Mutating a minibinder against the Tir chaperone family protein CesT

The target is the Tir chaperone family protein CesT from Burkholderiales, possibly a single domain of it: MGTQKFASVLKEFSQLVGFEEFDALAKGAKLKIDDYVVSFIPGAGDDEDNLRVYVDLGPLVGDAAEGLRTLMELNFMLSAAGRLVVCTHPTTHNVFLIFRYALDQNASGQALLDTTLRSISELGYEVQTLAA

The starting minibinder is: DEVPEEFRGVKLDTLEQARRAFEELLERLGDGEDAFFMLLRVARENGQLTKETIKRIMRVYRDYLMQ

Predicted complex (target, then binder):
Amino acid sequence: MGTQKFASVLKEFSQLVGFEEFDALAKGAKLKIDDYVVSFIPGAGDDEDNLRVYVDLGPLVGDAAEGLRTLMELNFMLSAAGRLVVCTHPTTHNVFLIFRYALDQNASGQALLDTTLRSISELGYEVQTLAA
Amino acid sequence: DEVPEEFRGVKLDTLEQARRAFEELLERLGDGEDAFFMLLRVARENGQLTKETIKRIMRVYRDYLMQ
């Protein structure tokens, strides 16, 4: 159920943005939207009614200790609502913004695009500024 | 998602300025997190998106959450 909904929503999304390699995108391939690199991971098990959006915001530049401390403080303040997470990738150490998108009956490729752009607009530039 | 016109050019150079702007946005939007994100948007569109300004806005929102 969740797998079929994930595939249909992501196929609509790929068509809207003109990404020809839908199969790759569904397997976690990266897609560039403006200045942001995005990928989509389906939920599993108890989380199969969601997908996770991973937004790669690039490297942490400048004073890494201060940057990480500030980003962790930001996460603390965001924890009340719990819908956005800021972190670093364990291998590349790039800064990421991560959120869930519900694969319910209102889910669509357009809604996923709108939600992704909204979440990026809310924090993407700010996090990149803190990481620079 | 649009910055309200009355916030164009608002200065956010001090904690007091940021707090006043946050309080006006909080009253207008009715939600602290919405006000926080909008204030970040104001800073960005006013050309004030610096580490210092972001940290100042974060301080204002933290103080709000701890009331």
């Amino acid at each position: 159920m969740g797998t079929q909904k994930f595939a249909s929503v992501l196929k609509e999304f790929s068509q809207l943005v003109g990404f020809e390699e839908f199969d790759a995108l569904a397997k976690g391939a990266k897609l560039k939207i403006d200045d942001y690199v995005v990928s989509f991971i389906p939920g599993a098990g108890d989380d199969e009614d969601n997908l996770r959006v991973y937004v790669d915001l690039g490297p942490l530049v400048g004073d890494a200790a201060e940057g990480l401390r500030t980003l962790m403080e930001l996460n603390f303040m965001l924890s009340a609502a719990g819908r956005l997470v800021v972190c670093t990738h364990p291998t590349t150490h790039n800064v990421f913004l991560i959120f869930r998108y519900a694969l319910d009956q209102n889910a669509s490729g357009q809604a996923l695009l709108d939600t992704t752009l909204r979440s990026i607009s809310e924090l993407g530039y700010e996090v990149q500024t803190l990481a620079a | 998602d649009e910055v309200p016109e009355e916030f164009r050019g608002v200065k956010l150079d001090t904690l007091e300025q940021a707090r006043r702007a946050f309080e006006e946005l909080l009253e207008r939007l009715g939600d602290g997190e919405d006000a926080f994100f909008m204030l970040l948007r104001v800073a960005r569109e006013n050309g004030q998106l610096t580490k210092e300004t972001i940290k100042r806005i974060m301080r204002v929102y933290r103080d709000y959450l701890m009331q």

All structures and binding changes here come from computer prediction, and none has been measured.

Round 1. In the starting design, our first baseline, M58 on the binder's helix 3 rests against the target's T70, E73, L74 and M77. How would you characterise the effect of M58N on binding?

Prediction: Unfavourable, as binding suffers greatly. No reliable bound arrangement emerges. Asparagine is shorter and more polar than methionine, and probably cannot cover this partly greasy stretch of target helix.

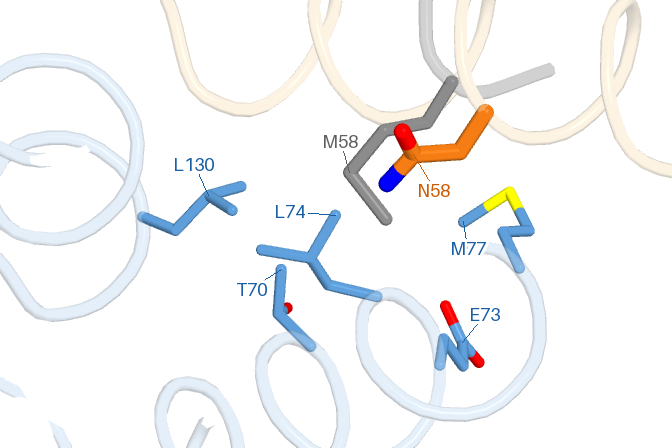
M58N near the target's T70, E73, L74, M77 and L130, with the old side chain gray, the new one orange and target residues blue. Throughout, dashed lines are the polar contacts of just the one model drawn; the text goes by what most predictions agree on, which may be fewer bonds.

Round 2. F36, on the binder's helix 2, leans on the target's L74. What does F36H do to the strength of the complex?

Prediction: It weakens it, and the binder's placement becomes uncertain. Histidine keeps a ring, but a smaller, polar one that is presumably a poorer partner for leucine.

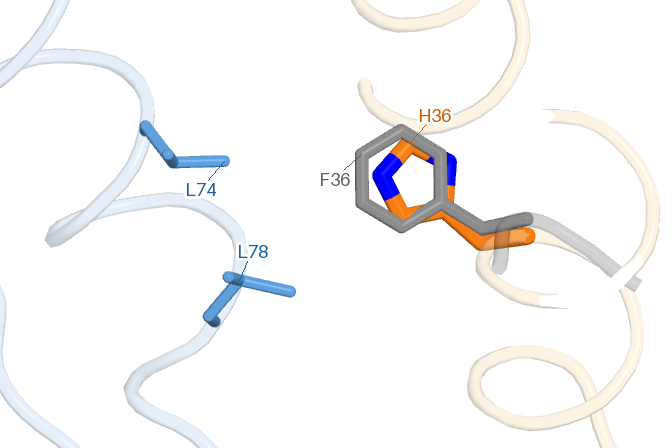
F36H beside the target's L74 and L78.

Round 3. R62, on the binder's helix 3, lies against the target's M77. Can R62Y be regarded as beneficial for engaging the target?

Prediction: Yes, it is beneficial. Tyrosine keeps M77 and also reaches the target's F76. Nearby, the binder's M58 and L65 lose touch with M77, and L65 meets the target's A80. An aromatic ring likely suits this hydrophobic patch better than a charged side chain. R62Y joins the baseline.

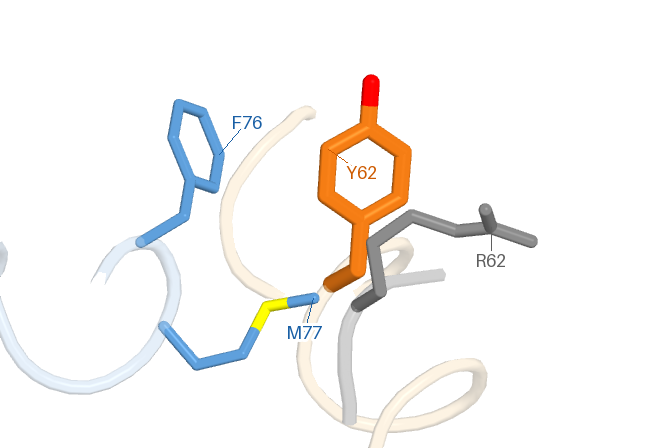
R62Y with the target's F76 and M77.

Round 4. F37, on the binder's helix 2, nestles among the target's L78, L84, E122 and L123. Does F37W do anything to binding at all?

Prediction: Yes, it weakens it severely, leaving no credible model of the complex. Tryptophan is also aromatic, but its double ring may be too large for the space between these residues.

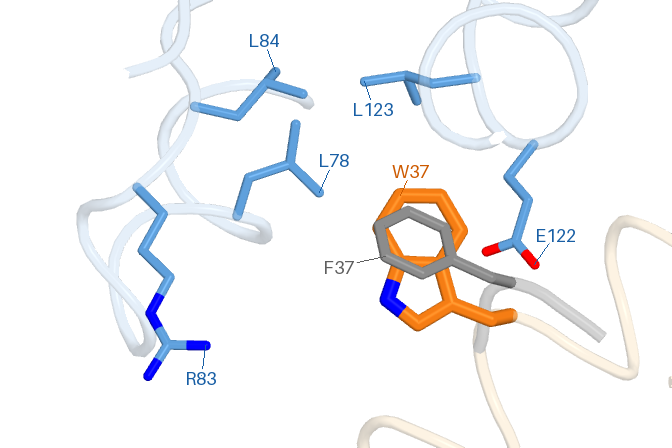
F37W among the target's L78, R83, L84, E122 and L123.

Round 5. R44, on the binder's helix 2, hydrogen-bonds to the backbone of the target's S121, lies along Y125 and forms a salt bridge with E126. How would you characterise the effect of R44M?

Prediction: Unfavourable, as binding suffers. Methionine retains only the contact with Y125. The binder's R41 also loses its hydrogen bond to S121, and L65 shifts from the target's A80 to M77. Methionine can mimic arginine's greasy stem but not its charged tip, which appears to matter here.

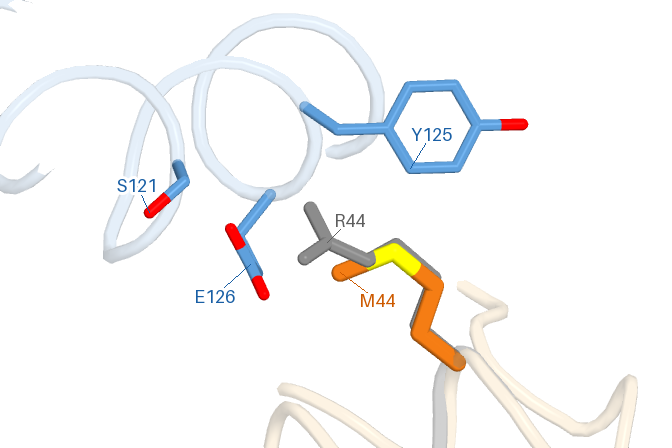
R44M near the target's S121, Y125 and E126.

Round 6. The binder's F36 still sits against the target's L74. What does F36V do to the strength of the complex?

Prediction: It weakens it sharply, and no dependable binding position is found. Valine is hydrophobic, but it is short and a poor helix former. Together with the histidine result, this suggests the site needs both reach and a nonpolar surface.

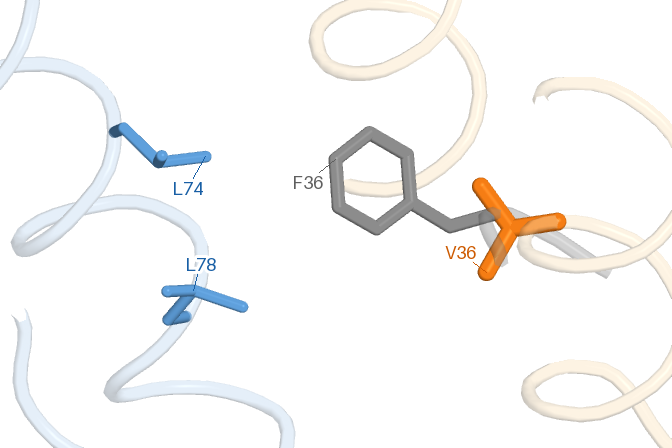
F36V beside the target's L74 and L78.

Round 7. The binder's F37 touches the target's L78, L84, E122 and L123. Can F37Y, which adds just a hydroxyl group, be regarded as beneficial?

Prediction: No, it is detrimental. Tyrosine holds on to L78, E122 and L123 but loses L84. The hydroxyl may crowd the ring out of position or be costly to bury among leucines.

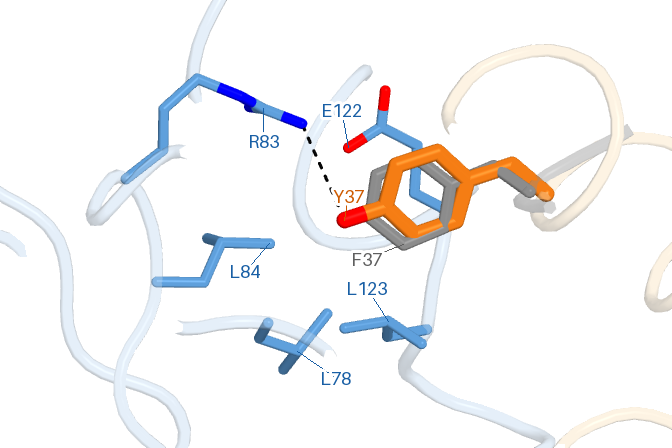
F37Y among the target's L78, R83, L84, E122 and L123.

Round 8. I54, on the binder's helix 3, fits against the target's E126, T129 and L130. Does I54Y do anything to binding at all?

Prediction: Yes, it weakens it greatly. The binder no longer settles convincingly on the target. A long, rigid ring probably cannot fit where compact isoleucine meets the target helix.

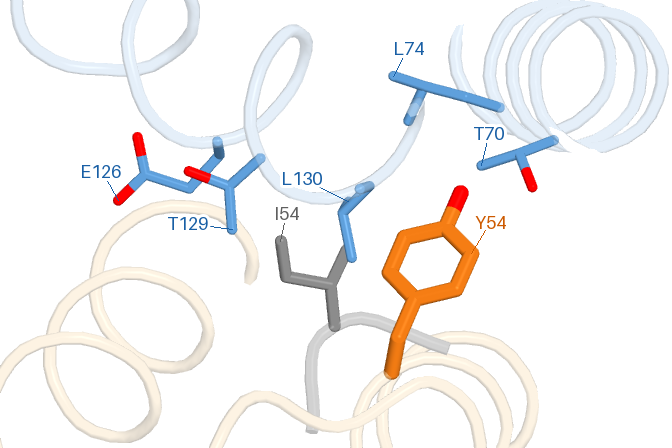
I54Y with the target's T70, L74, E126, T129 and L130.

Round 9. The ring of the binder's F37 lies between the target's L78, L84, E122 and L123. How would you characterise the effect of F37A?

Prediction: Strongly unfavourable, with no trustworthy bound structure. Cutting the side chain back to a methyl group presumably leaves a hydrophobic hollow unfilled, so too little bulk seems as harmful as too much.

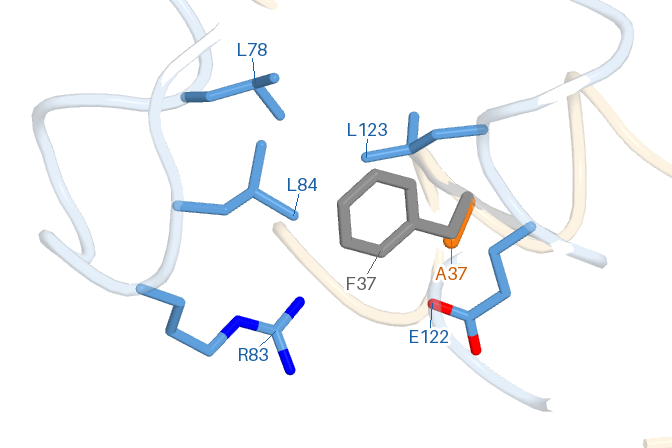
F37A among the target's L78, R83, L84, E122 and L123.

Round 10. R41, on the binder's helix 2, makes a hydrogen bond to the target's S121. What does R41W do to the strength of the complex?

Prediction: It weakens it. Tryptophan only grazes S121, and the hydrogen bond is gone. A small polar partner likely favours arginine's flexible reach and offers a broad ring little to rest on.

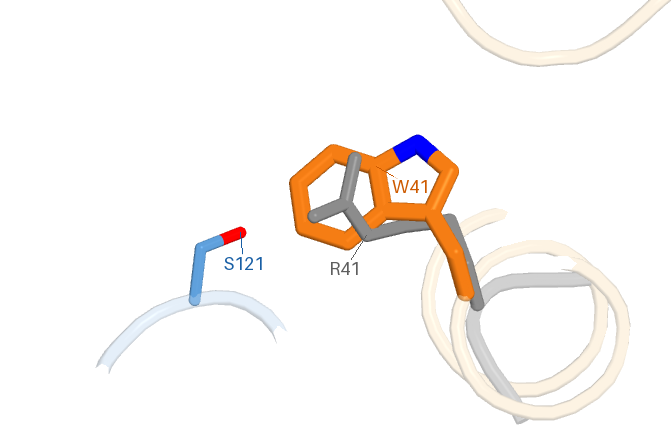
R41W next to the target's S121.

Round 11. The binder's F37 is in contact with the target's L78, L84, E122 and L123. Can F37L be regarded as beneficial for engaging the target?

Prediction: No, it is detrimental. Of those partners leucine keeps only L123, and the binder's L65 loses the target's A80. Hydrophobicity alone seems insufficient without the length and flat face of phenylalanine.

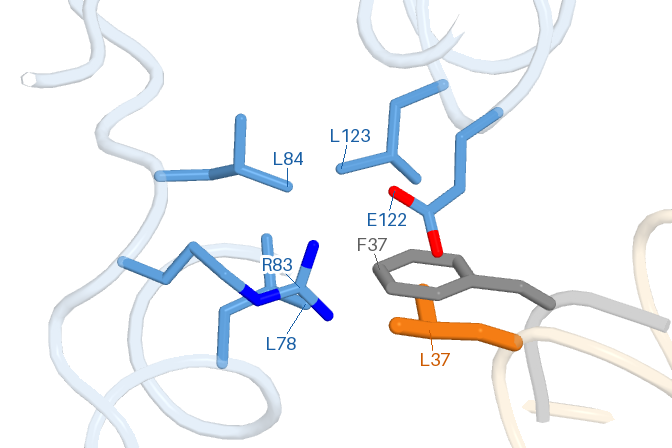
F37L among the target's L78, R83, L84, E122 and L123.

Round 12. L49, in the loop between the binder's helices 2 and 3, rests on the target's Y125 and E126. Does L49Y do anything to binding at all?

Prediction: Yes, it weakens it drastically, and the bound arrangement can no longer be modelled with confidence. Although tyrosines can stack together, this loop may pass too close to the target to accommodate a ring.

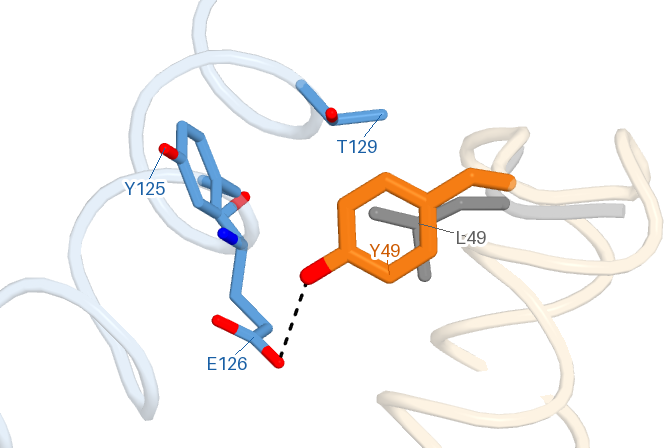
L49Y near the target's Y125, E126 and T129.

Round 13. The binder's F37 spans the target's L78, L84, E122 and L123. How would you characterise the effect of F37V?

Prediction: Unfavourable, as binding suffers. Valine touches only E122. The binder's F36 picks up the target's M77, but its E33 loses a salt bridge to the target's R83, and its L65 leaves A80. Valine is probably too short to reach the leucines. With larger and smaller replacements all faring worse, this site appears closely matched to phenylalanine.

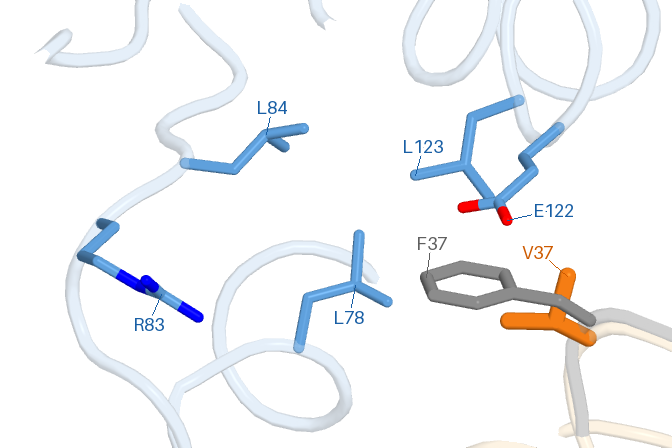
F37V among the target's L78, R83, L84, E122 and L123.

Round 14. The binder's I54 meets the target's E126, T129 and L130. What does I54L, a swap between isomers, do to the strength of the complex?

Prediction: It weakens it. Leucine retains only L130, and the binder's L49 slips off the target's Y125. Since the size is unchanged, shape is the likely cause: isoleucine branches nearer the backbone, which may fit this surface better than either leucine or tyrosine.

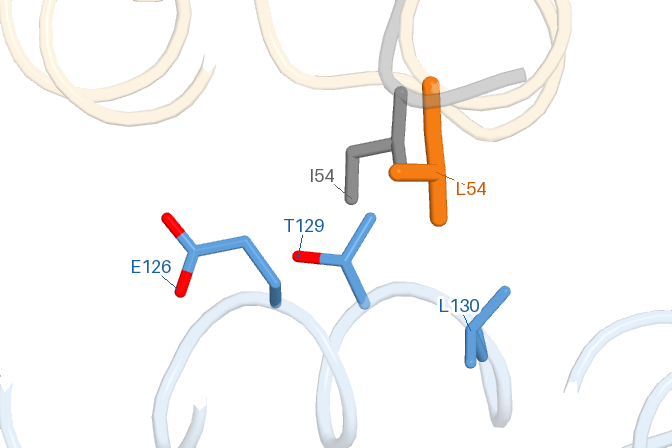
I54L with the target's E126, T129 and L130.

Round 15. L40, on the binder's helix 2, lies against the target's E126. Can L40F be regarded as beneficial for engaging the target?

Prediction: Yes, it is beneficial. Phenylalanine keeps E126 and extends to the target's L123, which the binder's F37 also touches. The ring likely fills spare room and enlarges that hydrophobic cluster. L40F is carried forward alongside R62Y.

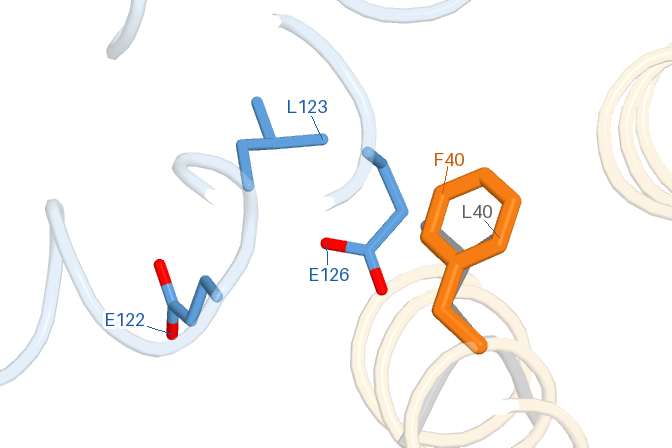
L40F near the target's E122, L123 and E126.

Round 16. The side chain of the binder's loop residue L49 contacts the target's Y125 and E126. Does L49G do anything to binding at all?

Prediction: Yes, it strengthens it. The side-chain contacts disappear, and G49 instead forms a backbone hydrogen bond with Y125. Small, flexible glycine may let the loop settle closer to the target, which would also fit the poor result with bulky tyrosine. L49G enters the baseline.

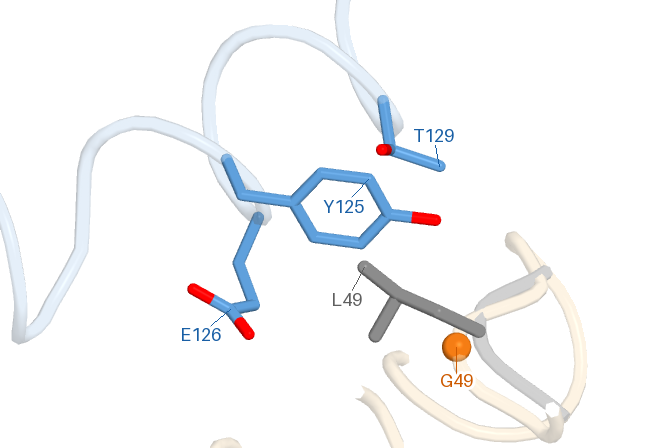
L49G near the target's Y125, E126 and T129.

Round 17. D1, at the binder's N-terminus, only brushes the target's R118 in the current baseline. How would you characterise the effect of D1E?

Prediction: Neutral, as binding is essentially unaltered. Glutamate keeps the negative charge but makes no lasting contact with the target. This chain end probably contributes little either way, and the baseline keeps D1.

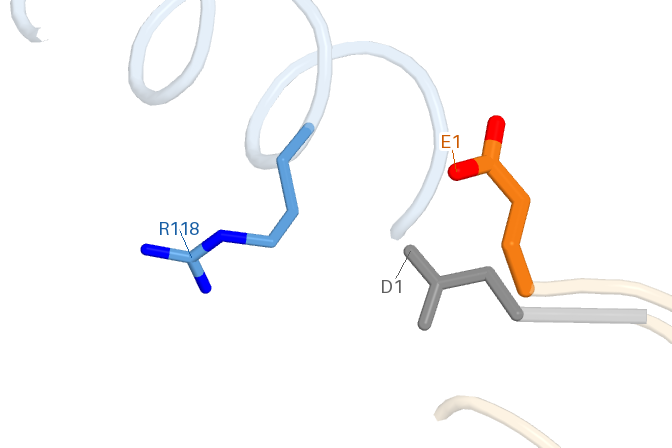
D1E and the target's R118.

Round 18. F7, in the binder's N-terminal loop, has no persistent contact with the target. What does F7L do to the strength of the complex?

Prediction: Nothing notable. Leucine also stays clear of the target, so exchanging hydrophobic side chains here presumably leaves the interface undisturbed. The baseline keeps F7.

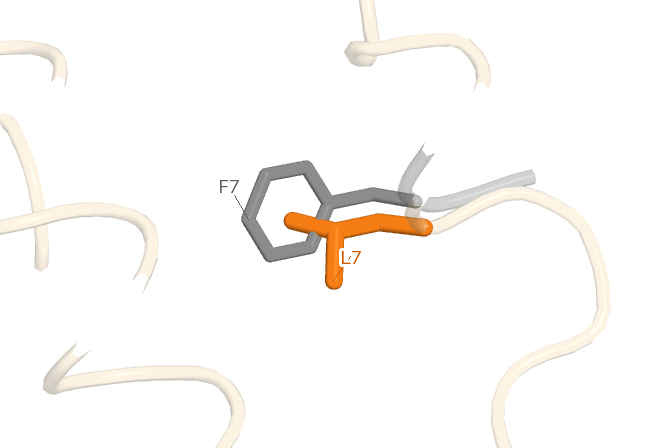
F7L, with no target residue close enough to be drawn.

Round 19. With R62Y, L40F and L49G in place, the binder's F36 touches both L74 and M77 of the target. Can F36H be regarded as beneficial on this baseline?

Prediction: No, it is highly detrimental, more so than in round 2. Histidine keeps no stable contact with the target. A polar ring again seems ill suited to this greasy surface, and the gains elsewhere do not make F36 dispensable.

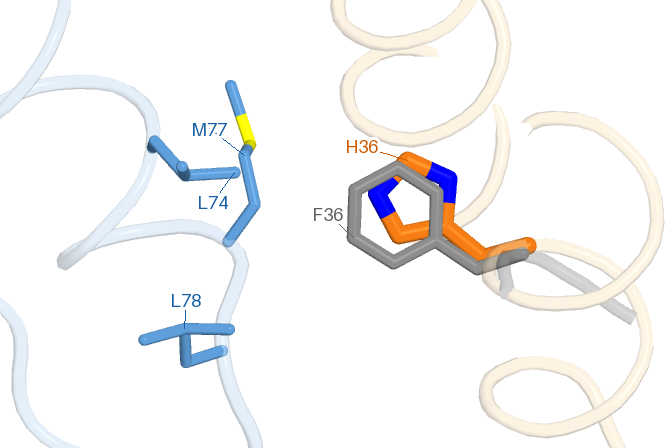
F36H beside the target's L74, M77 and L78.

The best design overall combines L40F, L49G and R62Y. It has a confidently modelled interface and is predicted to bind far better than the start.

Its sequence is: DEVPEEFRGVKLDTLEQARRAFEELLERLGDGEDAFFMLFRVARENGQGTKETIKRIMRVYYDYLMQ

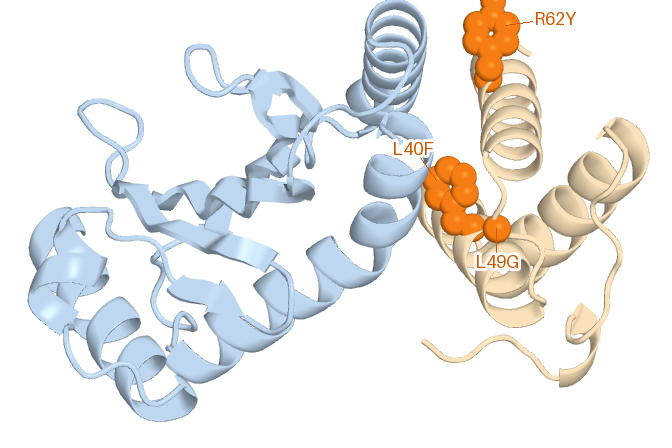
The whole final complex, with the target pale blue, the binder pale orange and the side chains that differ from the start as orange spheres.

What does this target want from a binder? The predictions favour a closely fitted hydrophobic centre. On the binder's helix 2, that means phenylalanine at 36 for the target's L74 and M77, at 37 for L78, L84, E122 and L123, and at 40 for L123 and E126. On helix 3, they favour isoleucine at 54 against the target's E126, T129 and L130, methionine at 58 against T70, E73 and L74, and tyrosine at 62 against F76 and M77.

Around that centre, the predictions favour polar contacts: the binder's R41 with the target's S121, its R44 with the S121 backbone and E126, and glycine at 49, whose backbone bonds to Y125. Salt bridges from the binder's E33 and K55 to the target's R83 and E66 are also modelled, though neither binder residue was mutated.

The predictions argue against smaller or more polar residues at binder positions 36, 37 and 58, against hydrophobic replacements for the arginines at 41 and 44, and against oversized rings at 37, 49 and 54. Even near matches such as F37Y and I54L are expected to cost affinity, whereas the conservative mutations at 1 and 7 make little difference.